The target is a DUF982 domain-containing protein from Phyllobacterium.

Target sequence: MKDRPFHITVTIEPKLGRFRYVRSADEARRILLQEWGEVRGPKYFAALTATKNSLNGTYPPSHARRAFIAAAIEARILADDVITPVADRRLTFAFRPAAE

Starting binder sequence: NKIIIEIGKLMVKIYMRFNKAVRKLEKAGKLSKEGEEIKKEIDKIFIKKFDKFLNKYSKGPYLDKLLDELLDEDDD

A model of the two together, with the target as the first chain:
Amino acid sequence: MKDRPFHITVTIEPKLGRFRYVRSADEARRILLQEWGEVRGPKYFAALTATKNSLNGTYPPSHARRAFIAAAIEARILADDVITPVADRRLTFAFRPAAE
Amino acid sequence: NKIIIEIGKLMVKIYMRFNKAVRKLEKAGKLSKEGEEIKKEIDKIFIKKFDKFLNKYSKGPYLDKLLDELLDEDDD
Repeated sequence: MKDRPFHITVTIEPKLGRFRYVRSADEARRILLQEWGEVRGPKYFAALTATKNSLNGTYPPSHARRAFIAAAIEARILADDVITPVADRRLTFAFRPAAE
Repeated sequence: NKIIIEIGKLMVKIYMRFNKAVRKLEKAGKLSKEGEEIKKEIDKIFIKKFDKFLNKYSKGPYLDKLLDELLDEDDD
């Protein structure tokens, strides 16, 4: 199984104050399996499948990265990317509705 | 072969229904501390089974089609 690096690192905060810098499909898959919080919707399972397909060589790592981001948004653990466009800056707080 | 894809979709659907039911109990204040621990155990078991399913069929065309179905999940 060959790892597939992401062009851009994904930053998540699976637990408060614990940041993970996810650089590849293999890292994303491991985090989905081992460090994911309690919120798992359809995007979570798509991300598991997408990262597995990327490691199999049948799915682009850029698309697996986008699927992983969608799962992180669903779980409300997405932090700012390493590259933080102005539009994405506000997504960090918009994805954490008050006390939910 | 197509049955395998349908099994993957069904696993996800069942888990989503389970999660929805637990969230309703939690919202109603009817989810005890023991219930929370049982839910966490079921989550762990289910995620492990889903990952084993992905690993088992990792070679071949099944996971590509499953992913397409999961990504294209409509509001049917």

All structures and changes in binding described here are computed predictions, and none has been checked by measurement.

The first variant, with glutamate in place of Ile47 and methionine in place of Leu54 on the binder's second helix, ranks far lower than the starting design. Originally, Ile47 lies against the target's Arg40, Tyr44 and Phe45, and Leu54 against its Leu48 and Thr49. The variant has no reliable bound model. A charge on this largely nonpolar surface is probably costly, although the methionine may contribute too.

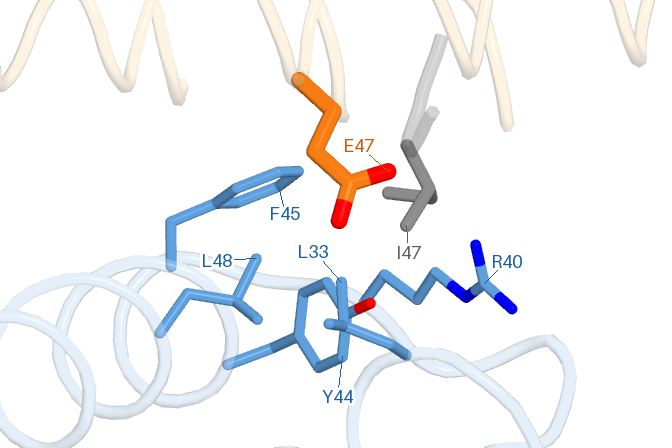
Glutamate in place of Ile47 near the target's Arg40, Tyr44 and Phe45, with the old side chain gray, the new one orange and target residues blue. Throughout, dashed lines are the polar contacts of just the one model drawn; a bond that most other predictions lack is treated as absent in the text.

Arginine in place of Lys13 on the first helix, with isoleucine in place of Tyr62 on the third, is predicted to strengthen binding. Neither position holds a steady contact with the target before or after, so the contacts do not explain the gain. This variant becomes the parent, the best design so far and the basis for further mutations.

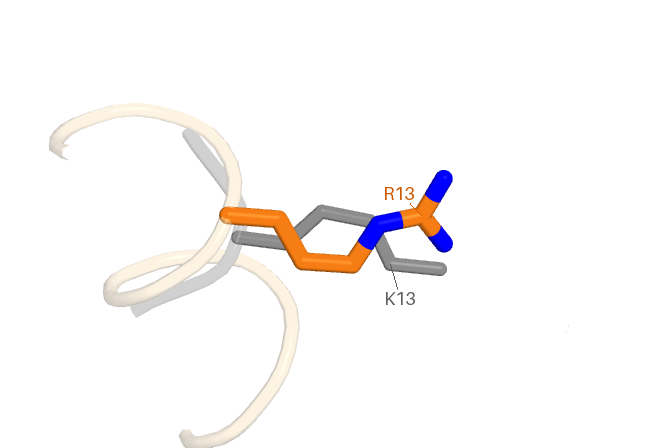
Arginine in place of Lys13, with no target residue near enough to be drawn.

A variant with asparagine in place of Val12 and tyrosine in place of Leu71 is predicted to bind much worse. In the parent, Val12 rests on the target's Phe45, while Leu71 only grazes its Ala46 and Tyr59. No dependable complex emerges for the variant. A polar amide may be a poor partner for the phenyl ring, or the tyrosine may be too bulky, and the parent is retained.

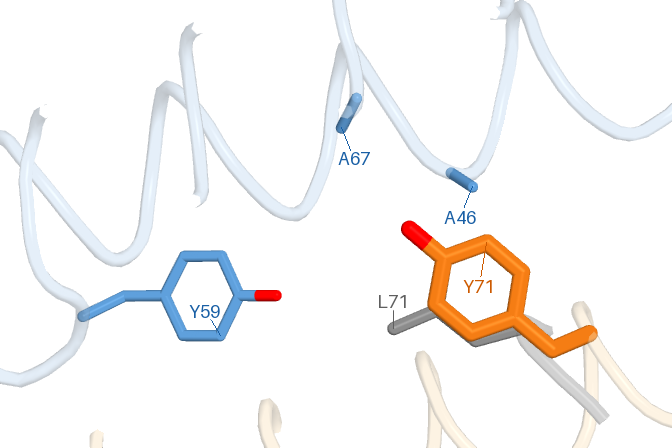
Tyrosine in place of Leu71, laid onto the parent's pose near the target's Ala46, Tyr59 and Ala67.

Combining asparagine in place of Phe46, isoleucine in place of Leu67 and methionine in place of Glu73 is predicted to weaken binding sharply. The parent's Phe46 meets the target's Phe45, its Leu67 covers the target's Ala46, Thr49, Ala50 and Tyr59, and its Glu73 has no steady partner. The variant cannot be placed with confidence. Losing the aromatic pairing is a plausible cause, but the three mutations cannot be separated here.

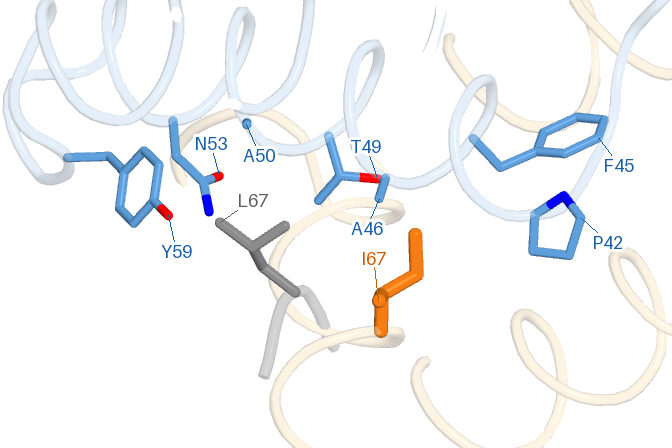
Isoleucine in place of Leu67, laid onto the parent's pose near the target's Ala46, Thr49, Ala50 and Tyr59.

With alanine in place of Ile47 and glutamate in place of Asp51, the design ranks lower than the parent. Alanine still touches the target's Tyr44 but no longer reaches Arg40 or Phe45. The glutamate stays against the target's Leu33 yet loses the aspartate's salt bridge to Arg29. Position 47 seems to need nonpolar bulk, and at position 51 the same charge on a longer side chain may not be enough.

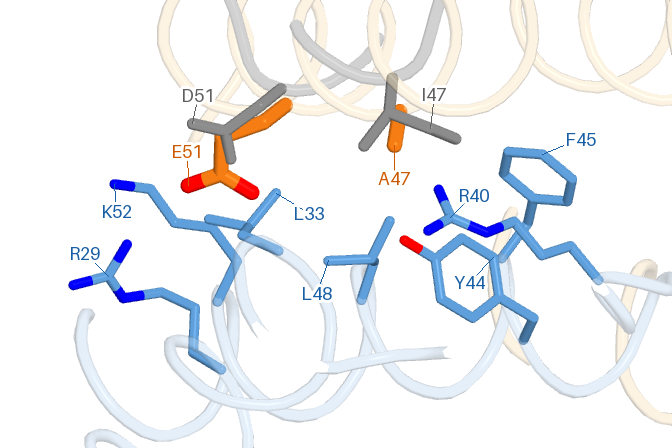
Alanine in place of Ile47 and glutamate in place of Asp51, near the target's Arg29, Leu33, Arg40, Tyr44 and Phe45.

Arginine in place of Glu26, isoleucine in place of Leu67 and serine in place of Asp75 are together predicted to boost binding. Positions 26 and 75 previously had no steady contacts. Now Arg26, on the first helix, forms a salt bridge with the target's Glu38, and Ser75, in the tail, hydrogen-bonds to its Glu74. Both mutations remove a negative charge near an acidic target residue, which may account for the gain. Ile67 keeps the target's Thr49, Ala50 and Tyr59 but leaves Ala46, and its presence here suggests that it was not the main problem in the earlier combination. Elsewhere, the binder's Asp51 gains a salt bridge to the target's Lys52, while some nonpolar contacts are exchanged for others. All three mutations pass into the new parent.

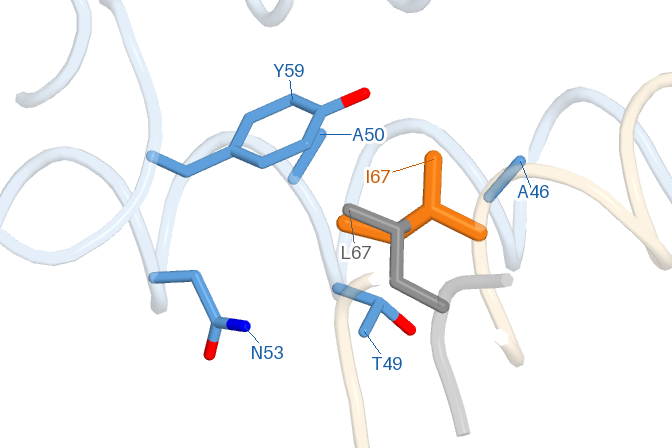
Isoleucine in place of Leu67, near the target's Ala46, Thr49, Ala50 and Tyr59.

A variant bearing phenylalanine in place of Asn55 and glutamate in place of Asp64 is expected to be a weaker binder. The phenyl ring leans on the target's Lys52 but cannot make the hydrogen bond that asparagine did. On the third helix, Glu64 remains against the target's Tyr59 while losing a hydrogen bond to Asn53. These polar losses may explain the decline, and the parent stands.

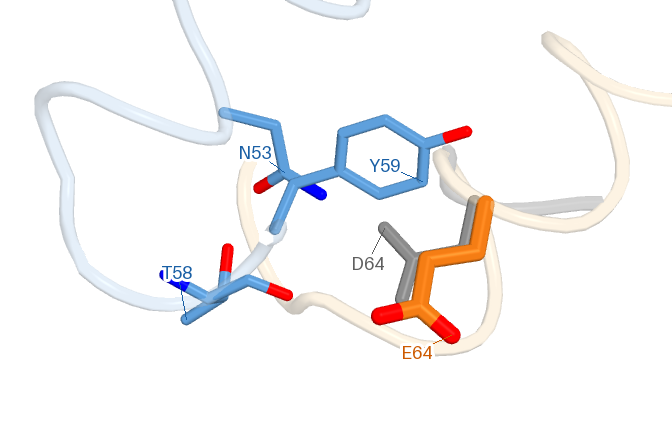
Glutamate in place of Asp64, near the target's Asn53, Thr58 and Tyr59.

Alanine in place of Ile47, phenylalanine in place of Leu54 and glutamine in place of Ile67 give a variant that ranks far lower. Alanine retains only the target's Tyr44, and the binder's nearby Asp43 trades its salt bridge with the target's Arg40 for a backbone hydrogen bond. Phe54 loses the leucine's contacts with the target's Thr49 and Lys52. Gln67 keeps its packing and adds hydrogen bonds to the target's Asn53 and Ala50 backbone, but these apparently cannot offset the poorer fit along the second helix.

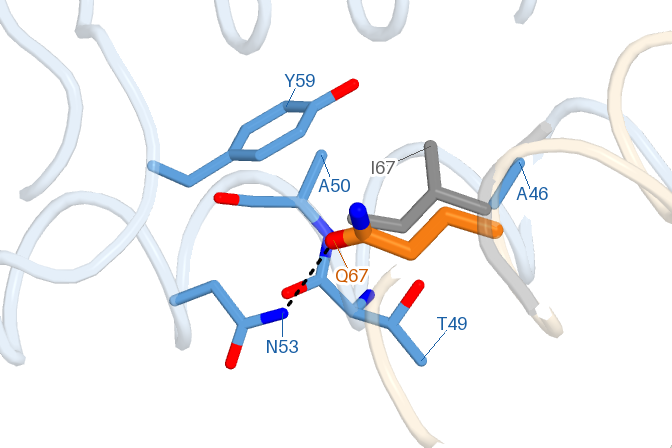
Glutamine in place of Ile67, near the target's Thr49, Ala50, Asn53 and Tyr59.

Binding is predicted to diminish greatly with histidine in place of Arg26 and lysine in place of Leu54, and the variant has no trustworthy bound arrangement. Histidine, shorter and mostly uncharged, is unlikely to sustain the salt bridge to the target's Glu38. Lysine would bring a positive charge to where leucine lay against the target's Thr49 and Lys52, so repulsion may add to the loss.

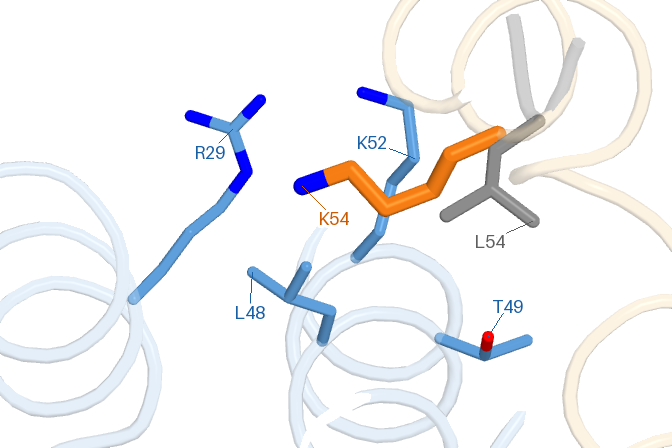
Lysine in place of Leu54, laid onto the parent's pose near the target's Arg29, Leu48, Thr49 and Lys52.

Phenylalanine in place of Val12, with threonine in place of Leu66, is predicted to bind far worse and leaves the complex uncertain. The parent's Val12 fits against the target's Pro42 and Phe45, whereas Leu66 merely brushes its Thr49. Together with the asparagine variant, this suggests that position 12 needs a side chain both small and nonpolar, though neither mutation occurs alone.

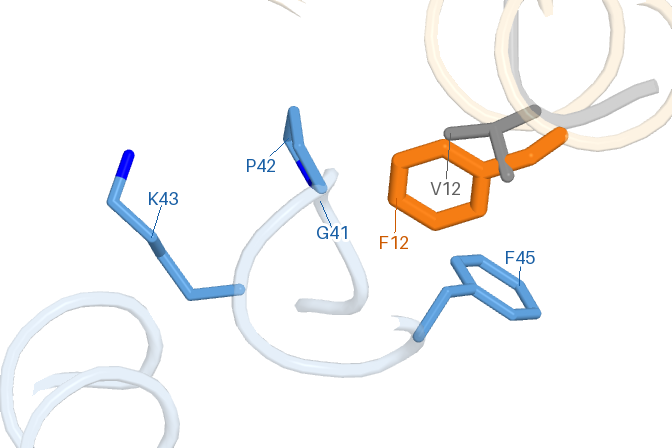
Phenylalanine in place of Val12, laid onto the parent's pose near the target's Pro42 and Phe45.

The variant with methionine in place of Phe50, proline in place of Leu54 and alanine in place of Ile67 ranks far below the parent. It too lacks a convincing bound model. The mutations remove a ring from beside the target's Phe45, put a helix breaker opposite its Thr49 and Lys52, and shorten the side chain covering its Thr49, Ala50 and Tyr59. Any of these could be responsible.

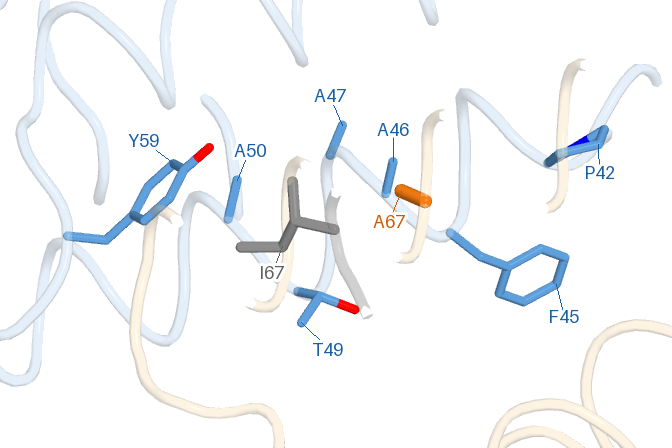
Alanine in place of Ile67, laid onto the parent's pose near the target's Thr49, Ala50 and Tyr59.

Aspartate in place of Asn55 and proline in place of Asp74 yield what is expected to be a stronger binder. The hydrogen bond from position 55 to the target's Lys52 becomes a salt bridge, with little change in side-chain size. Pro74, in the tail, only skims the target's Pro42 and Lys43, much as the aspartate skimmed Pro42. The new charge pair is the likelier source of the gain, which comes even though the binder's Asp64 loses its hydrogen bond to the target's Asn53. Both mutations are carried forward.

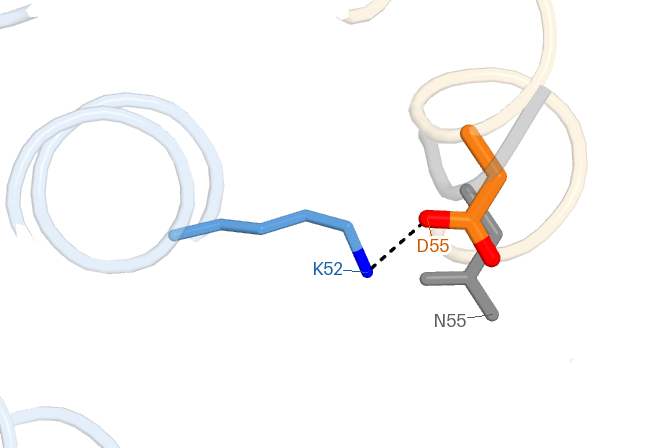
Aspartate in place of Asn55, beside the target's Lys52.

Phenylalanine in place of Tyr15, isoleucine in place of Phe46 and glutamate in place of Leu70 are predicted to weaken binding severely. Phe15 lies against the target's Arg40 and Phe45 but lacks the hydroxyl for tyrosine's hydrogen bond to Arg40. Ile46 loses touch with the target's Phe45, and Glu70 gives up the leucine's packing on Pro42, Phe45 and Ala46. The binder also shifts on the target, consistent with the nonpolar cluster around Phe45 helping to anchor it.

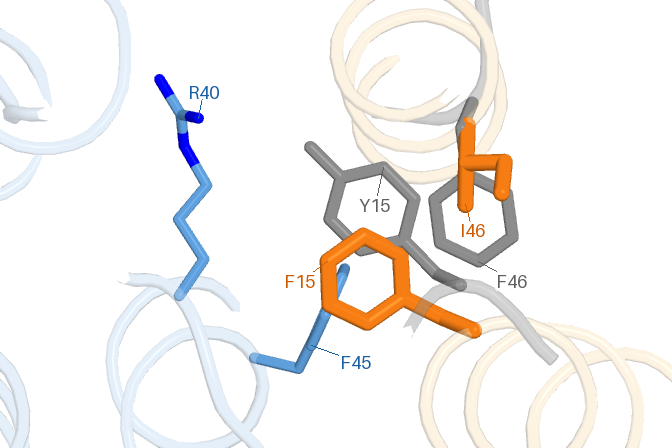
Phenylalanine in place of Tyr15 and isoleucine in place of Phe46, near the target's Arg40 and Phe45.

With arginine in place of Glu36 and phenylalanine in place of Pro74, the design is predicted to bind worse. Position 36, on the second helix, has no steady target contact in either form. Phe74 settles against the target's Pro42, but the binder's neighboring Glu73 loses both its contact with Pro42 and its backbone hydrogen bond to Lys43. Proline may hold the tail in a more useful shape, although other contacts also come and go and the cause is unclear.

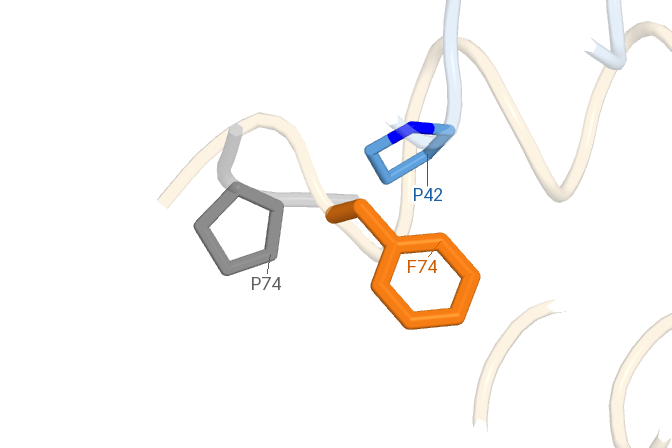
Phenylalanine in place of Pro74, beside the target's Pro42.

Asparagine in place of Phe46, now paired with histidine in place of Leu63, ranks lower than the parent. Asn46 makes no steady contact where the ring met the target's Phe45. His63 gains a hydrogen bond to the target's Asn53 but gives up the leucine's packing on Thr49. As with glutamine at position 67, an added hydrogen bond does not appear to repay lost nonpolar contact.

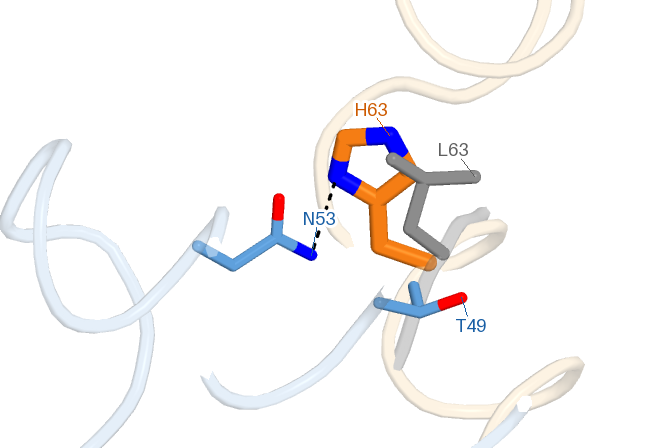
Histidine in place of Leu63, near the target's Thr49 and Asn53.

Alanine in place of Pro61 and glutamine in place of Asp64, both on the third helix, are predicted to diminish binding. Position 61 has no steady target contact in either form, and Gln64 rests on the target's Tyr59 just as aspartate did. The contacts offer no explanation, and the parent is kept.

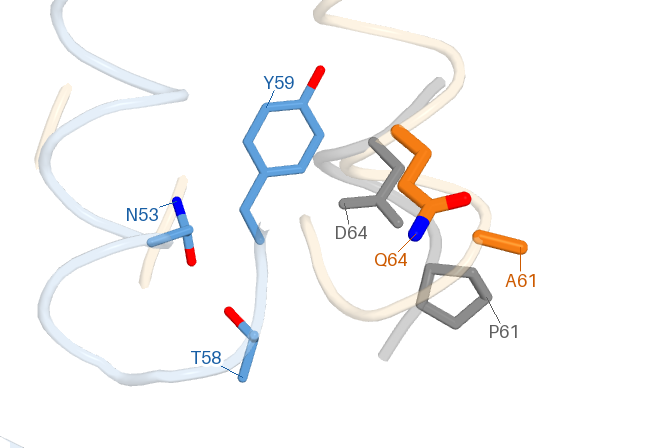
Alanine in place of Pro61 and glutamine in place of Asp64, with the target's Asn53, Thr58 and Tyr59.

The best design overall carries Arg13, Arg26, Asp55, Ile62, Ile67, Pro74 and Ser75. It ranks far higher than the starting design, and its interface is predicted with confidence.

Final binder sequence: NKIIIEIGKLMVRIYMRFNKAVRKLRKAGKLSKEGEEIKKEIDKIFIKKFDKFLDKYSKGPILDKLIDELLDEPSD

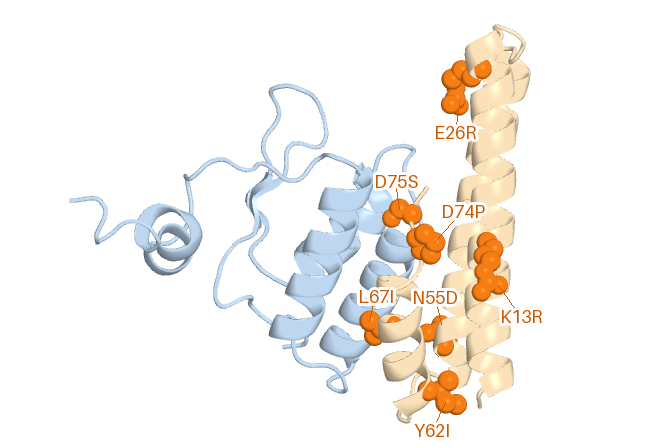
The final complex, with the target pale blue, the binder pale orange and side chains that differ from the start as orange spheres.

The predictions favor a binder that surrounds the target's Phe45 and neighboring Pro42 with well-fitted, largely nonpolar side chains: a small valine at position 12, aromatic rings at 15, 46 and 50, and leucine at 70. They also favor aliphatic residues at binder positions 47, 54, 63 and 67, covering the stem of the target's Arg40 and the surface around its Thr49. Every variant that replaces Ile47 or Leu54 ranks lower, although always with other mutations present.

Around this core, the predictions favor complementary charges. The binder's Arg26 pairs with the target's Glu38, Asp43 with Arg40, Asp51 with Arg29 and Lys52, and Asp55 with Lys52, while a neutral serine at binder position 75 meets the target's Glu74. They disfavor polar or charged residues in the core, large changes of size at its fitted positions, proline within the second helix, and longer side chains in place of the aspartates at binder positions 51 and 64.